Engineer: The target is cysteine dioxygenase from Rhodanobacteraceae, and the binder is a 125-residue nanobody.

Target sequence: MYDALTPSIRAWSKRILQTIDACVRDHKQVDVDNVVSALSSVATWPGCPQSGMLFSAPITPAYRRIPLGVGTARNYEALLILWPPGHATPLHDHDGLWGMEFVLDGVLEVESFQLCPQPPVHLEHDHSLVVGVGDHIAFSQADYAHRCRNLSKTRQALSLHVYGGELNCYRSFTHDDGQWFSEFHRTTRDEATST

Starting nanobody: QVQLVESGGGVVQTGDSLMLSCTVSGHTSSISFMGWFRQTPRKQREFVAAIKRNSHMTIYGNSVKGRFTVSRDNAKNMVYLRMNSLKPEDTAVYFCAVSFTGGNYIVRPSRVDYWGQGTQVTVSS

Here is the predicted structure of the unmutated complex.
Amino acid sequence: MYDALTPSIRAWSKRILQTIDACVRDHKQVDVDNVVSALSSVATWPGCPQSGMLFSAPITPAYRRIPLGVGTARNYEALLILWPPGHATPLHDHDGLWGMEFVLDGVLEVESFQLCPQPPVHLEHDHSLVVGVGDHIAFSQADYAHRCRNLSKTRQALSLHVYGGELNCYRSFTHDDGQWFSEFHRTTRDEATST
Amino acid sequence: QVQLVESGGGVVQTGDSLMLSCTVSGHTSSISFMGWFRQTPRKQREFVAAIKRNSHMTIYGNSVKGRFTVSRDNAKNMVYLRMNSLKPEDTAVYFCAVSFTGGNYIVRPSRVDYWGQGTQVTVSS
């Protein structure tokens, strides 16, 4: 059983789940703007974790997905991601789910792409962002992909992620000599804690 | 209840630099992002760059990344666009824009809450 969460972090996490539940309850189509607005100050809420506090138990930093919970109708998932210094994701999609990502500690660079569905697969670089503590990104379109990187060579980063379902799989994309390729992946997670 | 007034447009040559300014007035306390779009005839408005009012979060469109810099002066309620290494393709009407919604929503014209009237930038070869 994995118990990385103190009582204050568990209370913070419970507030997040209750907040999302209130936004998604009884809706067939989620208004992502409402969820974003309701979570906009999450980094200032009492008990918000920092990367150093979560890291104190492990010796070697690693990229980790730490589940916080799943909605009762399995209509969203919330998790923390711990980013080692300099860690970058591949360019990837989110299985057609909406999502949002809040930076709690450190700074992430995000390069956003539009996924063009016509075969063969093709992506267009749309914009790039630098996202710091208290800032976020959100996406509501199935044609969204991005890559993310911890900009610090020396410090960990921490982010809150909310997806419009359980993100159990995703595609990564590479571009080589004028052609795009995709690869299917199964999402891995740390062992869930009690909520 | 937000007014946006652009200035600094003009005619320049390829390779030149230019700085646009936007004065933001009215009910500014709700503004999340301030930024810039551009438009050529017969095309949709293209996102250029934006900066968050209360943080250092910046967003750059792919076509201008590395050449353009967005900045702000909150004491003067101003947002700026410094344009370096200008190309003929940068010729457009440039619009100041604000969004009340946080995150990266301002990158879409449909998510912009207020627009300026625009200022012409012409880059000759």

Where is the site?

Analyst: It lies mainly on target strands spanning H125 to V131 and D135 to F139, with a helix from V32 to S40 alongside. All structures and binding outcomes here are computed, not measured. Numbering runs sequentially along each chain, not by an antibody scheme. Each design is built on and compared with the best so far, called the reference.

Engineer: What does N104D/R111N do in CDR3?

Analyst: It scores far below the start. N104 lies against target L129 and I137 and hydrogen bonds to the A138 backbone, whereas aspartate bonds to H127 and touches L129. N111 loses arginine's salt bridge to target D33. Either loss could be responsible.

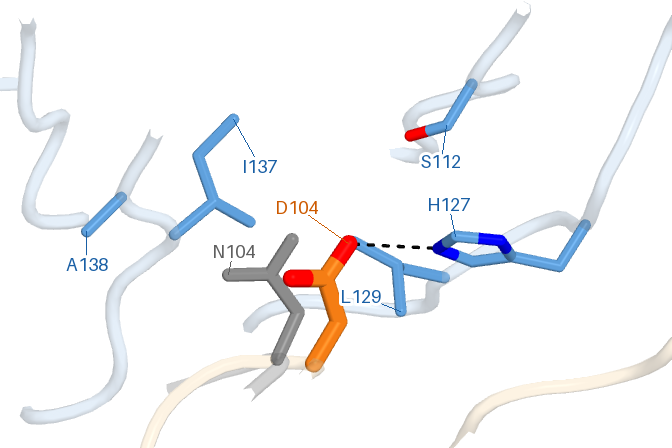
N104D near target H127, L129, I137 and A138, with the old side chain gray, the new one orange and target residues blue. Here and below, any dashes link polar atoms that lie close in one sampled model; a bond that most other predictions lack is treated as absent in the text.

Engineer: And S55H, in CDR2?

Analyst: That is a far poorer predicted binder. The serine hydrogen bonds to target D135, but with histidine the nanobody cannot be placed reliably. The ring may be too bulky there.

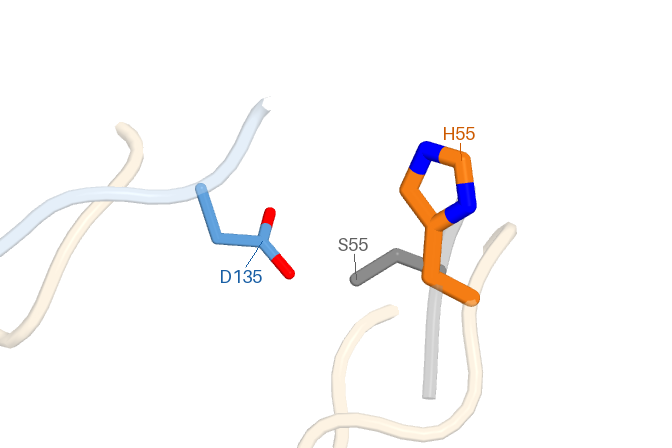
S55H beside target D135.

Engineer: How does M57K/N104L fare?

Analyst: It falls far below the reference. M57, in CDR2, rests against target V131 and D135, and lysine brings a charge to that partly nonpolar patch. Leucine cannot make N104's side-chain hydrogen bond. Both are plausible costs, but the modelled complex is too uncertain to show new contacts.

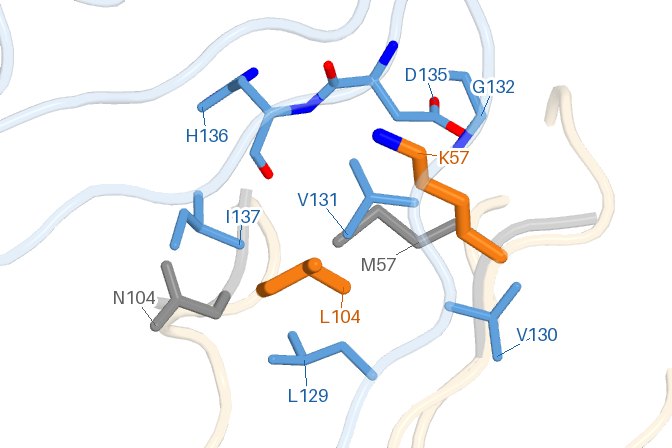
M57K/N104L laid onto the reference pose, near target L129, V131, D135 and I137.

Engineer: What about S55N?

Analyst: It scores below the reference. Asparagine keeps the hydrogen bond to target D135, while binder N104 loses its packing against target L129. Keeping the bond is apparently not enough, and the larger side chain may shift the fit.

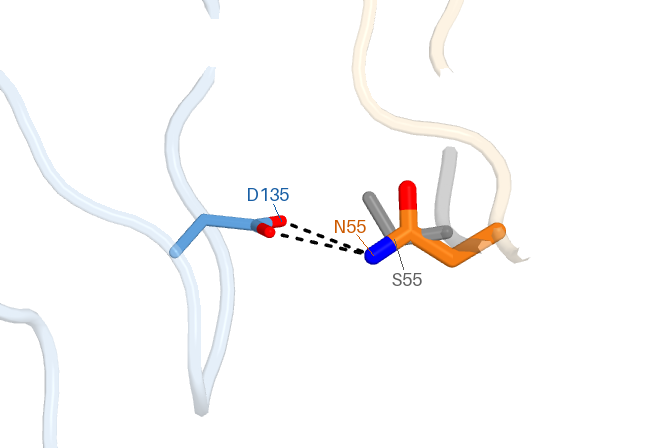
S55N next to target D135.

Engineer: What happens with M57Q alone?

Analyst: Predicted binding is far poorer, and no dependable arrangement emerges. Glutamine is close to methionine in length but polar, which suggests that the contact with target V131 and D135 needs a hydrophobic side chain.

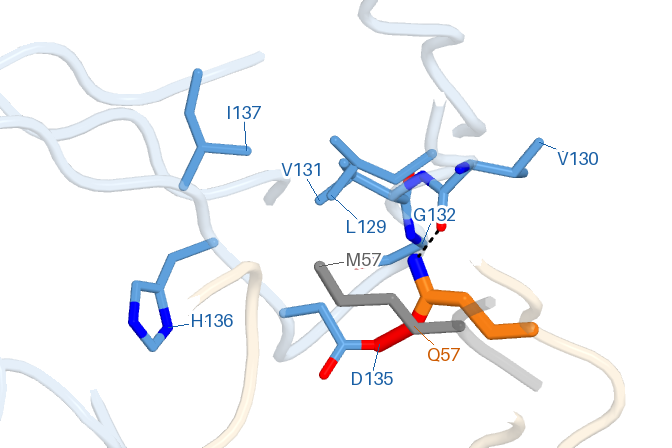
M57Q among target residues including V131 and D135.

Engineer: And K52H/I59V/V107P?

Analyst: This design scores far below the reference, with no trustworthy structure. Histidine is unlikely to keep K52's salt bridge to target D135. Valine offers less surface than I59 to target H127 and L129, and proline constrains CDR3 where V107 meets target H127. Their effects cannot be separated.

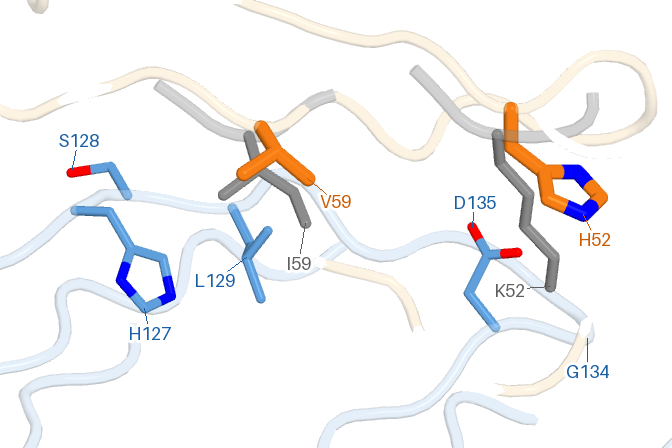
K52H/I59V with target H127, L129 and D135.

Engineer: What does Y105W do in CDR3?

Analyst: It gives a better predicted binder and becomes the reference. Tyrosine hydrogen bonds to target D33 and lies against D33 and A138. Tryptophan keeps the bond and packs against A138 and F139. Its larger ring system probably covers more nonpolar surface while still offering the aspartate a hydrogen bond donor.

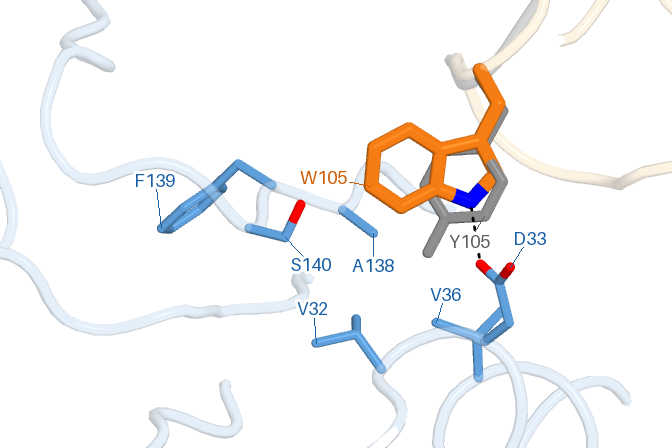
Y105W near target V32, D33, A138 and F139.

Engineer: How about T58D/I59V/G103T?

Analyst: It lands far below the new reference, and its placement is unresolved. T58 pairs backbone to backbone with target V130, as neighbouring strands do, and aspartate generally suits strands poorly. Valine trims I59's packing surface, while threonine adds bulk near target H136. No single edit can be blamed.

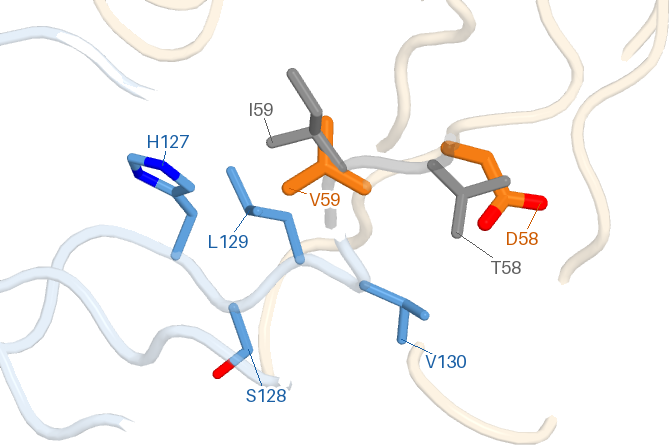
T58D/I59V along target H127 to V130.

Engineer: What comes of G102L, in CDR3?

Analyst: It scores above the reference and is carried forward. Glycine only grazes target H136, whereas leucine reaches S37 on the target helix. Binder M57 also regains contact with target V131. The added side chain seems to extend the interface onto unused surface.

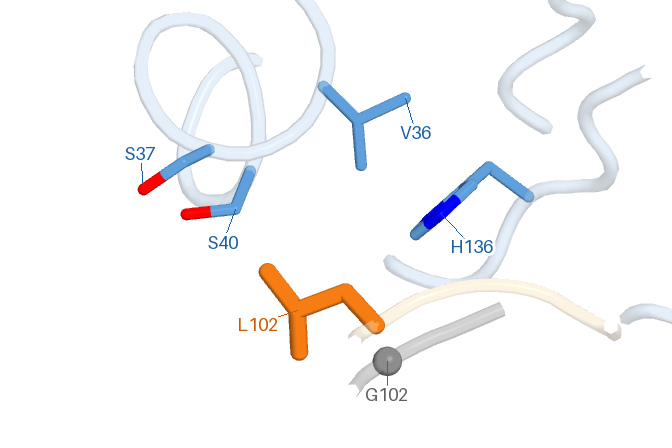
G102L with target V36, S37, S40 and H136.

Engineer: And K52R/T58V/S110E?

Analyst: This is a better predicted binder, so all three edits stay. Arginine preserves the salt bridge to target D135. Valine keeps the backbone pairing with target V130 and also packs against it, as suits a nonpolar, strand-favoring residue. Binder position 110 has no stable contact before or after, and binder L102 gains a backbone hydrogen bond to target H136. The credit belongs to the set.

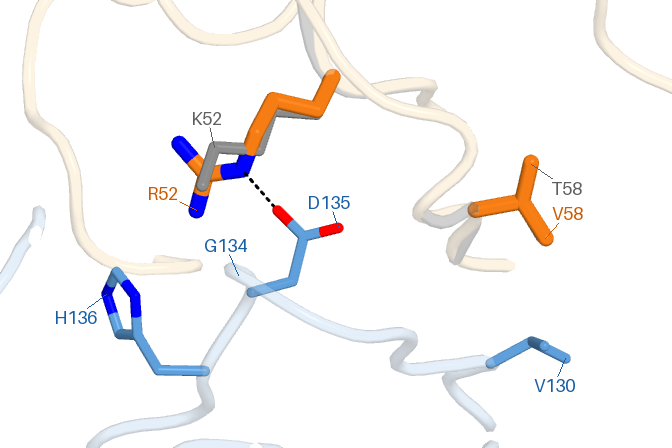
K52R/T58V near target V130 and D135.

Engineer: What about G103T/R108S, both in CDR3?

Analyst: The pair scores above the reference and replaces it. Glycine merely brushes target V36 and H136, while threonine nestles against V36, H136 and A138 and hydrogen bonds to H136, although binder L102 loses its bond there. R108, initially salt-bridged to target D126, by now only skims Q141, and serine makes no lasting contact. Threonine filling a gap between helix and strand is a plausible explanation, but that edit is not isolated.

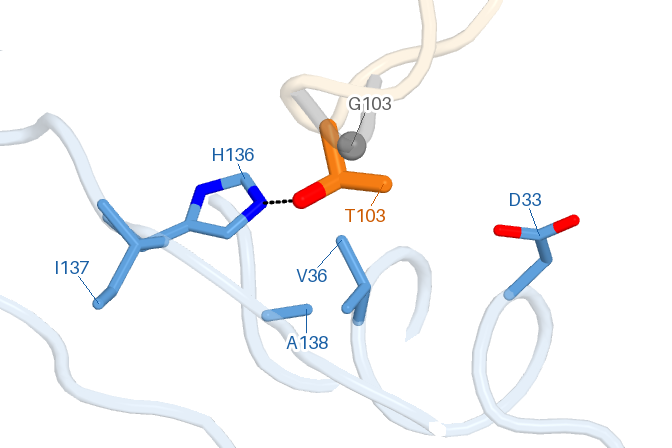
G103T beside target V36, H136 and A138.

Engineer: How does R52L/S55L/I59T compare?

Analyst: It is a much poorer predicted binder, without a reliable pose. Leucines can supply neither R52's salt bridge nor S55's hydrogen bond to target D135, and threonine puts a smaller, more polar group by target H127 and L129. Leaving the aspartate without polar partners may be part of the cost.

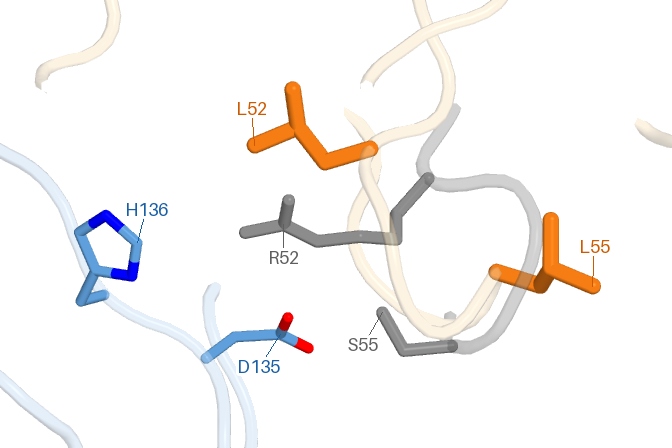
R52L/S55L laid onto the reference pose, beside target D135 and H136.

Engineer: What if V58T/L102G restores those starting residues?

Analyst: The design drops far below the reference. The backbone pairing with target V130 survives, but packing against V130 and S37 disappears. Binder T103 also loses its bond to target H136 and its contact with A138, and binder W105 leaves target V32. One or both of V58 and L102 may help seat the rest of CDR3.

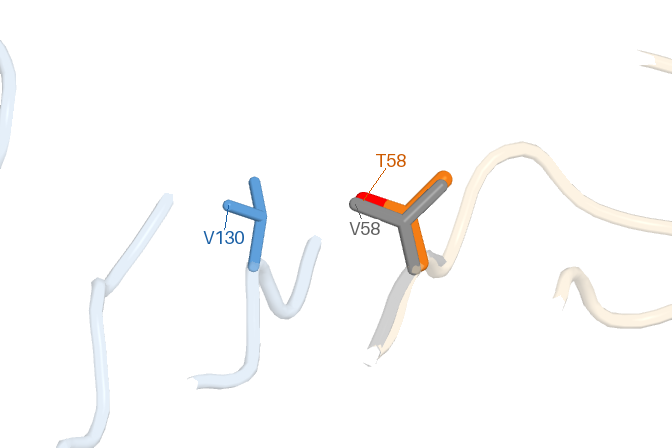
V58T next to target V130.

Engineer: And N104Y?

Analyst: It scores far lower. Tyrosine touches target I137 and A138 but gives up asparagine's contact with L129 and its bond to the A138 backbone. Neighbouring binder T103 loses its hold on target H136 and A138. Together with the aspartate and leucine designs, this suggests a need for a compact side chain that can donate a hydrogen bond.

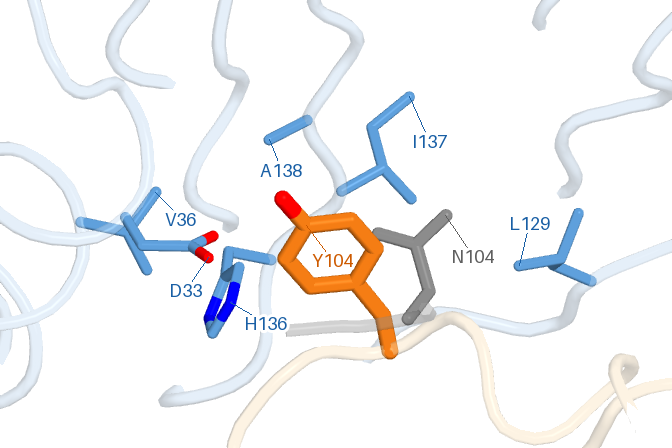
N104Y among target L129, H136, I137 and A138.

Engineer: What does I59N do?

Analyst: It makes a far poorer predicted binder, whose position on the target is uncertain. Isoleucine covers target H127 and L129, between binder V58 and Y60, which both pair with the target backbone. A polar asparagine probably supports neither that packing nor the strand as well.

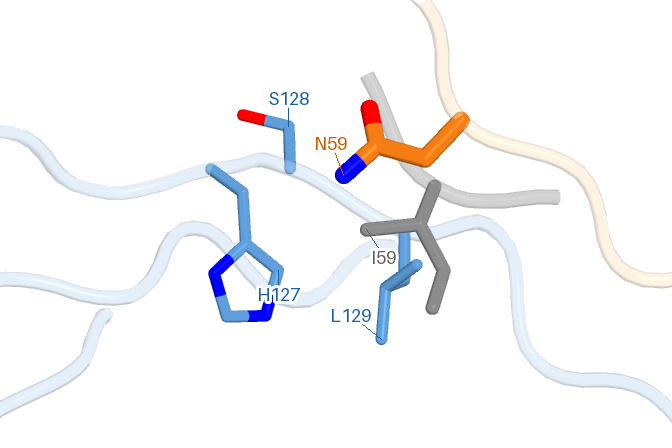
I59N by target H127, S128 and L129.

Engineer: How does S55D/T103I turn out?

Analyst: It comes out far below the reference, and the complex is too uncertain to read new contacts from. Aspartate would put a negative charge beside target D135, serine's hydrogen bond partner, and the two may repel. Isoleucine is bulkier than T103 and lacks the hydroxyl that bonds to target H136. Either edit, or both, could account for the drop.

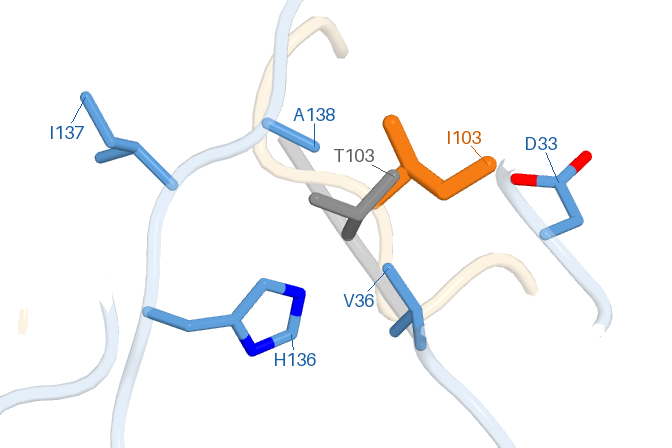
T103I laid onto the reference pose, near target V36, H136 and A138.

Engineer: And V107L, in CDR3?

Analyst: That scores far below the reference. Leucine packs against target H127 just as valine does. Elsewhere, binder T103 loses its packing and hydrogen bond with target H136, while binder L102 gains a backbone bond to it. The different branching may displace the loop, but the local contact does not explain so large a drop.

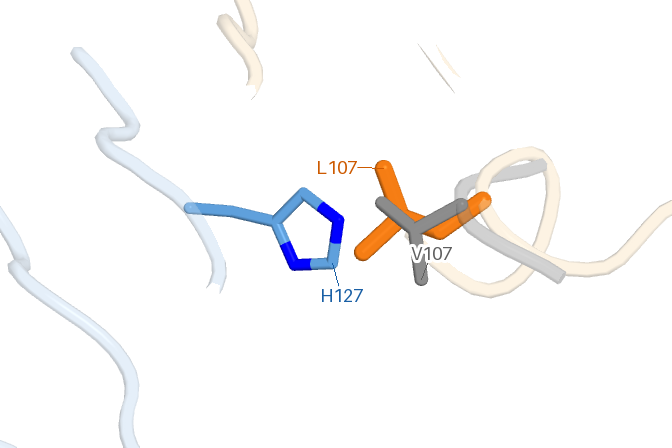
V107L beside target H127.

Engineer: Which design is best overall?

Analyst: The one carrying K52R/T58V/G102L/G103T/Y105W/R108S/S110E. It scores far above the start, and its interface is predicted with confidence.

Its sequence: QVQLVESGGGVVQTGDSLMLSCTVSGHTSSISFMGWFRQTPRKQREFVAAIRRNSHMVIYGNSVKGRFTVSRDNAKNMVYLRMNSLKPEDTAVYFCAVSFTLTNWIVSPERVDYWGQGTQVTVSS

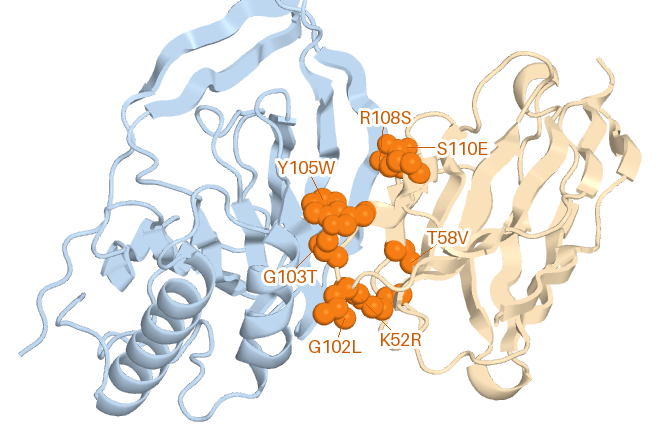
The final complex, with the target pale blue, the binder pale orange and side chains that differ from the start as orange spheres.

Engineer: So what does this target want from a binder?

Analyst: The predictions favor a binder strand running along the target's own, with the backbones of V58, Y60 and N62 paired to target V130, S128 and D126. Hydrophobic side chains at binder positions 57 to 59, here methionine, valine and isoleucine, cover the target from H127 to V131. The target's acidic residues take complementary binder partners: a positive residue at 52 and a small serine at 55 for D135, K65 for E109 and E111, and R111 for D33.

In CDR3, the predictions favor filling the space along the target's helix and strand, with leucine at 102, threonine at 103 and tryptophan at 105, while keeping asparagine at 104 for the target backbone and valine at 107 for target H127. They disfavor polar replacements at 57 or 59, larger side chains at 55, 104 or 107, and combinations that strip target D135 or D33 of a charged partner.